# Side-chain replacements in a minibinder against an HSP90-like ATPase domain

The target is a histidine kinase/HSP90-like ATPase domain-containing protein from Actinomycetota: MENSDQVQLILPPSPTYEKVAQTTIAHLGIRSGFSLKEIEDLRSVMKETTNLFLSTRQWDNPLHLNYQFSQRKMQVTVASQTTVPLEIEEDTFEAFQTLILPLVSDFVFNKEKAWVVFEITTEDEKTS

The starting binder has 87 residues: SKKEKKIKELEKYVLELEKEAKKVEKILIKALGKKGFDRVKIKAIFDLDGKESKETFTSVLDYYKVLDKKFGKGGKISKILKIRLEN

Folding the sequences together gives this model.
Amino acid sequence: MENSDQVQLILPPSPTYEKVAQTTIAHLGIRSGFSLKEIEDLRSVMKETTNLFLSTRQWDNPLHLNYQFSQRKMQVTVASQTTVPLEIEEDTFEAFQTLILPLVSDFVFNKEKAWVVFEITTEDEKTS
Amino acid sequence: SKKEKKIKELEKYVLELEKEAKKVEKILIKALGKKGFDRVKIKAIFDLDGKESKETFTSVLDYYKVLDKKFGKGGKISKILKIRLEN
Repeated sequence: MENSDQVQLILPPSPTYEKVAQTTIAHLGIRSGFSLKEIEDLRSVMKETTNLFLSTRQWDNPLHLNYQFSQRKMQVTVASQTTVPLEIEEDTFEAFQTLILPLVSDFVFNKEKAWVVFEITTEDEKTS
Repeated sequence: SKKEKKIKELEKYVLELEKEAKKVEKILIKALGKKGFDRVKIKAIFDLDGKESKETFTSVLDYYKVLDKKFGKGGKISKILKIRLEN
């Protein structure tokens, strides 16, 4: 990949700003050359990811989002700047995984450090 | 494994992002004062085509105007977003 572009956001942890994250990923998806279907998938993954953080928080820590993108590739980091590991109920996390795993190329979650990284790349083949 | 190696690299990457976010926070507090910093609702860093800009917003509408300016293509983006967000 050539040099990739990046957008970082720091948002309040409130449903009011959930749409900001979704609107941002949609704009960046279009700039990155994703199809409308793929942009819908990006937006859905973004929505479920921010909801995961909002549903499990006892305190209102800001959400830090990093969008790293290039032609047909989007990698997004969602992190809470908390000093305490995320308290996510297992049922909630499993429901989240069921929704997003079919839509992403890769996904990594760190409960202890309170971050998620997901990647969507449109490739015909995913072999290394 | 290849996946385990990628996960280790992502952990290191996220740690560096967090360190840089703290540095940016300090810069913004110095520039805006603590009260000014707390009033800002959306803090954005755009690194596009090798050019970085730091922008802050007290309004979601103003943020969307900047998005449209940076990424909009004659209203095409707004039309696509309206269709997707309403469905």

The site combines a target strand, D5 to L11, with the helical surface beside it. The binder's strand pairs with that strand, while its third helix lies across target V20, T23, T24 and H27. Every structure and every effect on binding described here comes from computation, not experiment.

Replacements are always in the binder, and each mutant is compared with the parent sequence, meaning the best design up to that point.

## 1. I45K

I45K is predicted to leave the binder about as potent as the parent sequence, which stays. Either residue touches target Q8 and pairs with it through backbone hydrogen bonding, which needs no particular side chain.

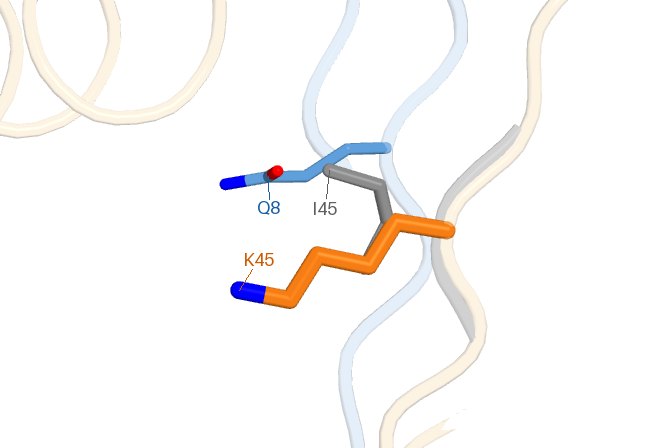
I45K beside target Q8, with the old side chain gray, the new one orange and the target blue. Only one of the repeated predictions is pictured each time, with dashes for its possible hydrogen bonds; the text follows the consensus of the predictions, so the two can differ.

## 2. L67Y

L67Y is classed as reducing predicted affinity. The leucine, on helix 3, rests against target T23 and H27, whereas the mutant cannot be placed reliably. A tyrosine ring may be too bulky here.

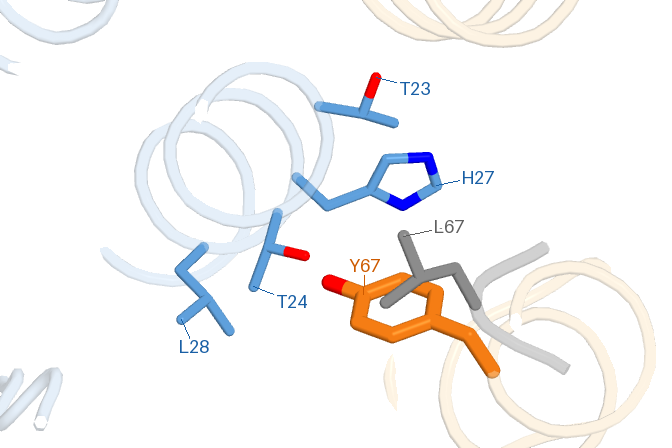
L67Y with target T23, T24, H27 and L28.

## 3. K41Y and R84E

Against the parent sequence, K41Y with R84E likely loses on modelled binding. Binder K41 only grazes target I10 and P12 from a loop, and R84, on helix 4, has no steady partner. The mutant's binding mode is uncertain, so contacts cannot explain the loss.

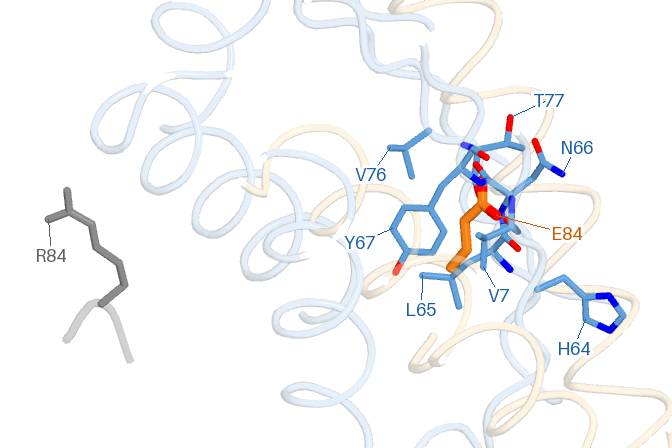
R84E laid onto the parent's pose, with target V7, H64 to Y67, V76 and T77.

## 4. I80M

Carrying I80M, the modelled complex appears about as stable as the parent's. Neither side chain keeps contact with the target from helix 4. The pose shifts and binder L10 meets target I30, but without net benefit, so isoleucine stays.

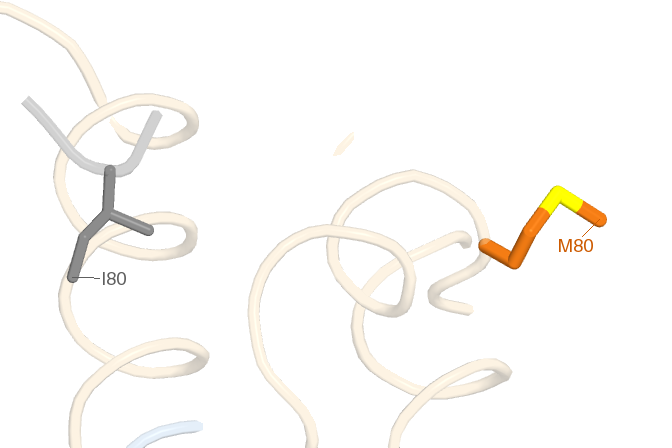
I80M with the old binder laid onto the new pose and no target residue near enough to draw.

## 5. D47K

D47K is predicted to make the binder more potent, and it joins the parent sequence. Both residues touch target Q6 and pair with its backbone, so the contacts do not explain the gain. One possibility is that lysine is electrostatically better suited to a target strand bearing the acidic D5.

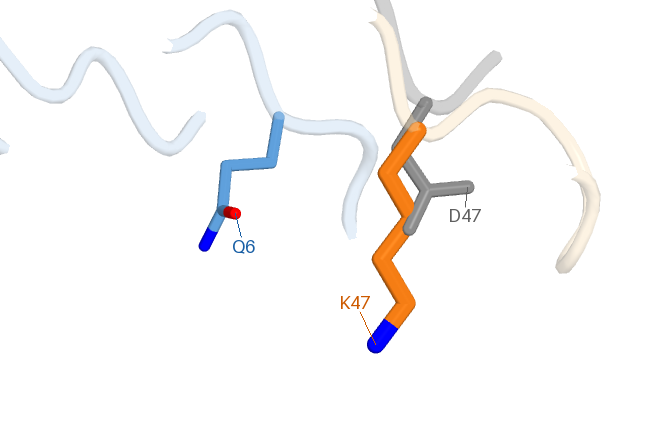
D47K beside target Q6.

## 6. A44V and I45K

The mutant with A44V and I45K is computed to be affinity-reducing and is dropped. Binder A44 only brushes target Q8 and L9; valine presses against L9, while K45 preserves the pairing with Q8. Since I45K alone is neutral in the starting design, crowding by the valine is the likelier cause.

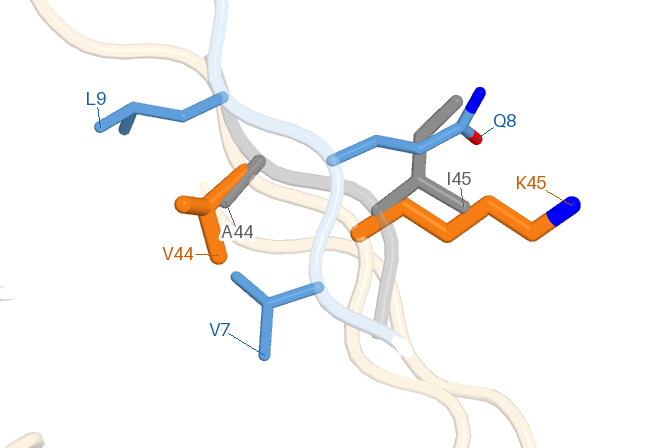
A44V and I45K opposite target V7, Q8 and L9.

## 7. A44L and K76R

A44L with K76R likely loses to the parent sequence on predicted binding. The leucine reaches target V7 and L9, and loop position 76 remains without a steady partner. Binder F71 gains a backbone hydrogen bond to target R31, but binder Y64 loses target V20. Bulk at 44 may disturb the seating of helix 3, though neither replacement is tested alone.

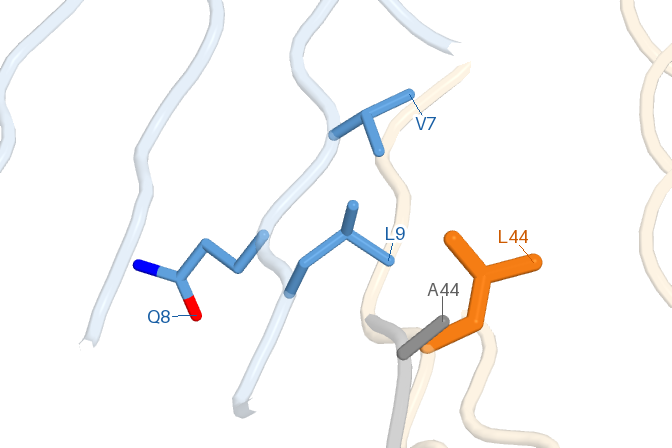
A44L opposite target V7, Q8 and L9.

## 8. Y63A and R84K

With Y63A and R84K, the computed complex appears far less stable than the parent's, and its geometry is uncertain. In the parent, binder Y63 spans target L9 and V20 and hydrogen-bonds to T24, while binder R84 holds no lasting contact. Removing a ring that bridges the target's strand and helix is the more plausible cause.

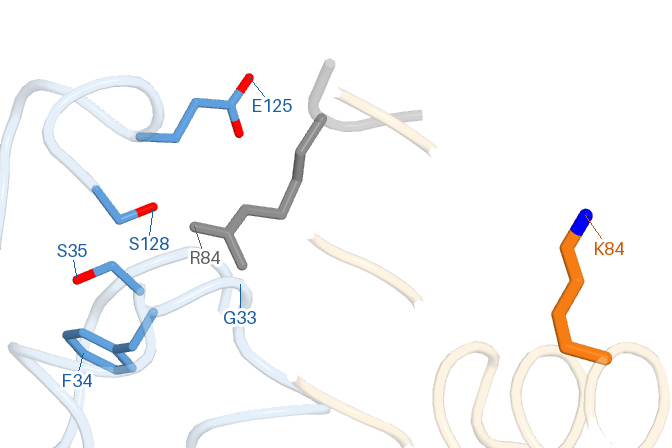
R84K laid onto the parent's pose, with target G33, F34, S35, E125 and S128.

## 9. I27E and I45K

Together, I27E and I45K are expected to render the binder more potent, and both enter the parent sequence. On helix 1, I27 has no steady partner, but glutamate forms a salt bridge with target K19. Binder K45 keeps the strand pairing.

Elsewhere, binder I42 and Y64 lose target V20, and binder R84 approaches the like-charged target R72. Given the earlier neutrality of I45K, the salt bridge probably outweighs these changes.

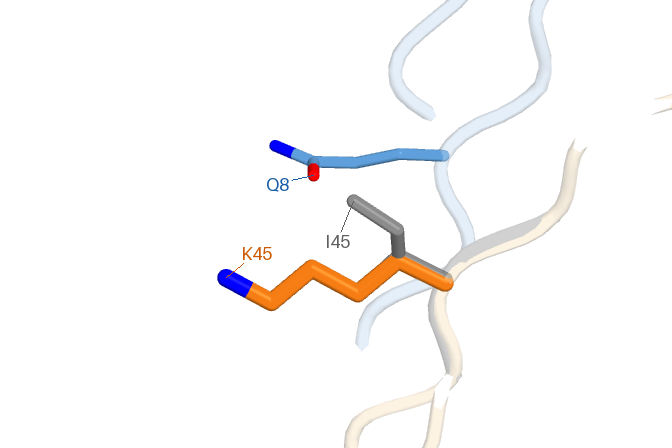
I45K beside target Q8.

## 10. V24I and Y64F

The mutant with V24I and Y64F is predicted to be strongly affinity-enhancing, and it becomes the parent sequence. On helix 1, V24 touches only target K19, whereas the longer isoleucine also reaches V20. On helix 3, Y64 touches and hydrogen-bonds to target T23; phenylalanine gives up that bond and lies across V20, T23, T24 and H27.

Binder I77 also gains target H27, binder F71 loses target F69, and binder R84 leaves both its hydrogen bond to target G33 and its proximity to R72. Better nonpolar coverage around target V20 is a reasonable explanation, but the credit cannot be divided between the replacements.

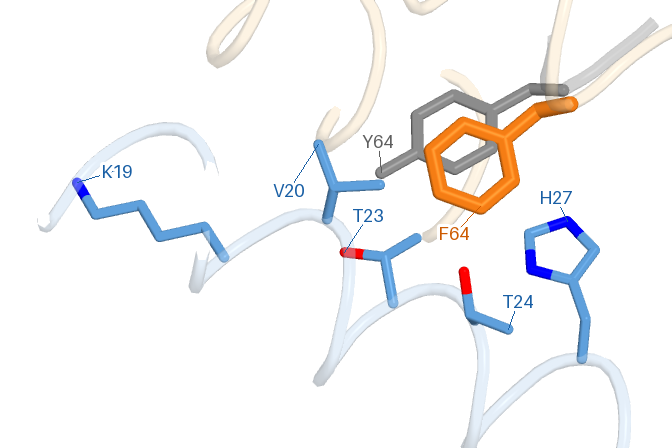
Y64F with target K19, V20, T23, T24 and H27.

## 11. L10A

Against the parent sequence, L10A likely loses heavily on computed binding. Alanine still touches target L36 from helix 1, so the local contact says little. Helix 3 contacts rearrange: target T24 passes from binder F64 to L67, and binder F71 trades target H27 for V7 and F69. Leucine's bulk may help seat the whole binder.

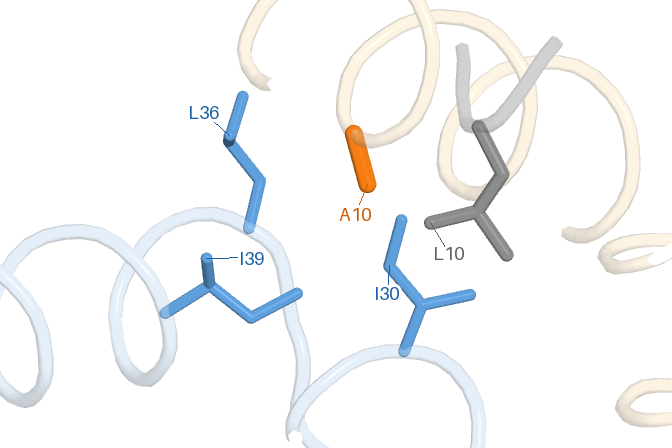
L10A with target I30, L36 and I39.

## 12. Y13H and A44K

Carrying Y13H and A44K, the modelled complex appears far less stable than the parent's, with no dependable pose. Binder Y13, on helix 1, covers target A26, I30, L36 and I39 and hydrogen-bonds to E40. The smaller, more polar histidine may fill that patch poorly, and lysine may crowd target Q8 and L9, which alanine only skims. Either could be responsible.

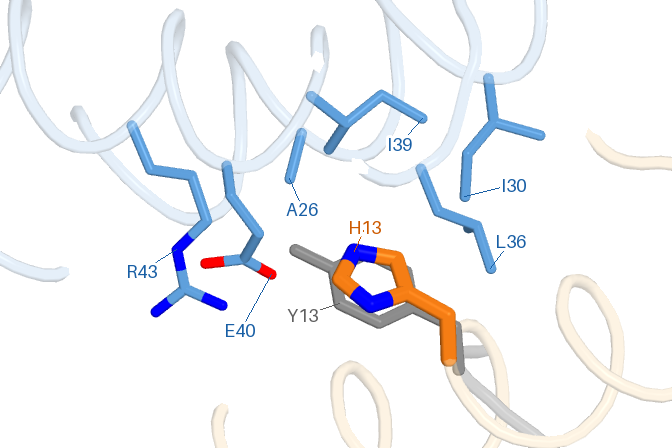
Y13H with target A26, I30, L36, I39, E40 and R43.

## 13. L17N

L17N is predicted to make the binder far less potent than the parent sequence. This helix 1 leucine lies against target A26 and H27; asparagine keeps H27 and hydrogen-bonds to it, but loses A26. Binder E20 loses its hydrogen bond to target T23, and binder I24 and F64 release target V20 and T24, respectively. The new polar bond seems a poor substitute for hydrophobic packing.

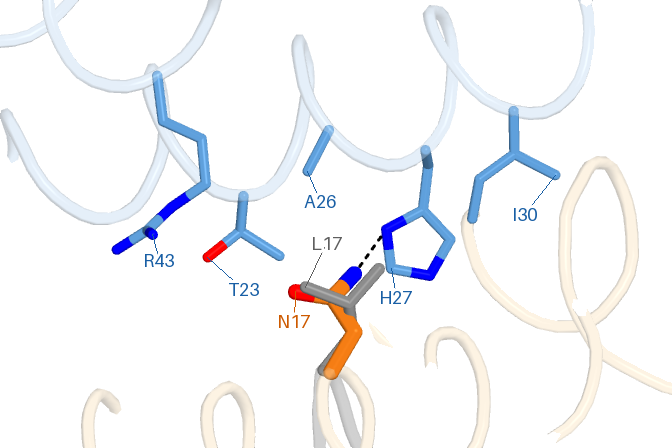
L17N with target T23, A26, H27, I30 and R43.

## 14. K43H and R84P

The pair K43H and R84P is computed to be affinity-neutral and is not kept. Histidine retains the lysine's contact and backbone pairing with target I10. Proline gives up only a glancing contact with target G33, so the interface has little to lose.

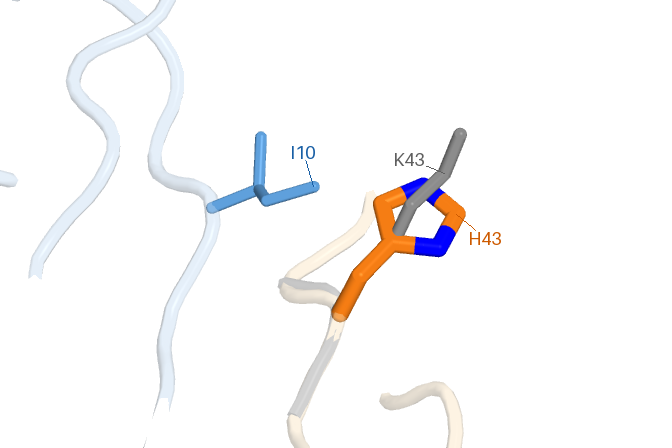
K43H beside target I10.

## 15. Y13A and R84K

Y13A with R84K likely loses to the parent sequence on predicted binding. Alanine merely brushes target I30 and L36, forfeiting the tyrosine's broad packing and its hydrogen bond to E40. Binder F64, F71 and I77 all lose target H27. Binder K84 has no steady partner, but the arginine contributes little contact either, so the missing ring is the probable cause.

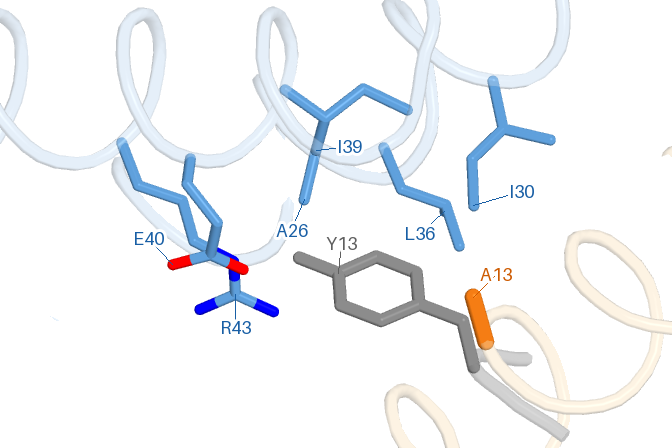
Y13A with target A26, I30, L36, I39, E40 and R43.

## 16. V60W

With V60W, the modelled complex appears less stable than the parent's. The helix 3 valine touches target V20; tryptophan adds T16 and Y17, hydrogen-bonding to the latter. However, binder Y13 trades packing against target A26 and I30 for E40 and R43, and binder L17 also loses A26. The large ring seems to gain local contact at the expense of helix 1.

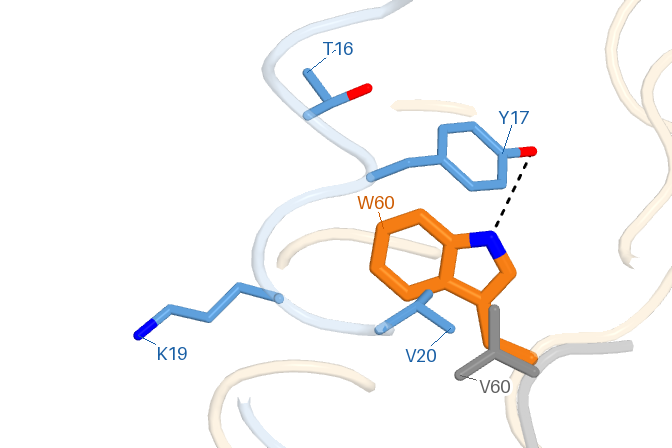
V60W with target T16, Y17, K19 and V20.

## What this target wants

The best design is mutant 10, which carries V24I, I27E, I45K, D47K and Y64F. It has a confidently modelled interface and is predicted to bind far better than the start.

Its sequence is: SKKEKKIKELEKYVLELEKEAKKIEKELIKALGKKGFDRVKIKAKFKLDGKESKETFTSVLDYFKVLDKKFGKGGKISKILKIRLEN

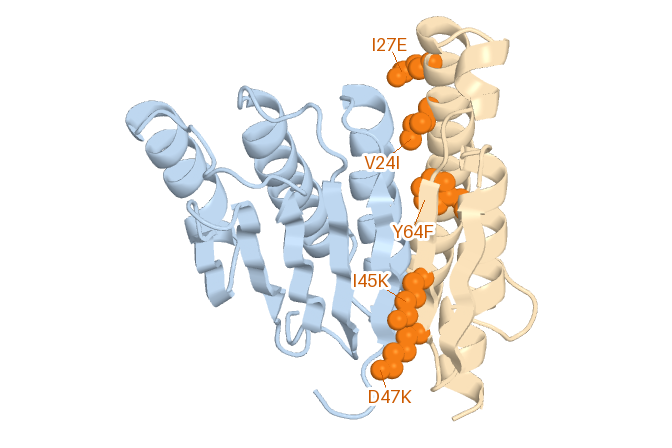
The final complex, with the target pale blue, the binder pale orange and side chains that differ from the start as orange spheres.

The predictions favor a binder that pairs with the target's strand and covers the adjacent helical surface with well-fitted nonpolar side chains. Binder positions 43, 45 and 47 pair through the backbone and accept lysine, which is preferred to aspartate at 47. Position 44 seems best left as alanine: every mutant enlarging it fares worse, although each carries a second replacement.

On helix 1, the models favor leucines at 10 and 17 and tyrosine at 13, over the patch formed by target A26, I30, L36 and I39. Farther along, they favor isoleucine at 24 and a glutamate at 27 facing target K19. On helix 3, they favor Y63 and F64 around target V20 and T24, flanked by the smaller V60 and L67. The preferences at binder 13, 24, 27, 63 and 64 are inferred from paired replacements.

The predictions argue against trimming these hydrophobic anchors, making them more polar, or putting large rings at 60 or 67. An added contact or hydrogen bond appears to be of little use if it unsettles the packing elsewhere.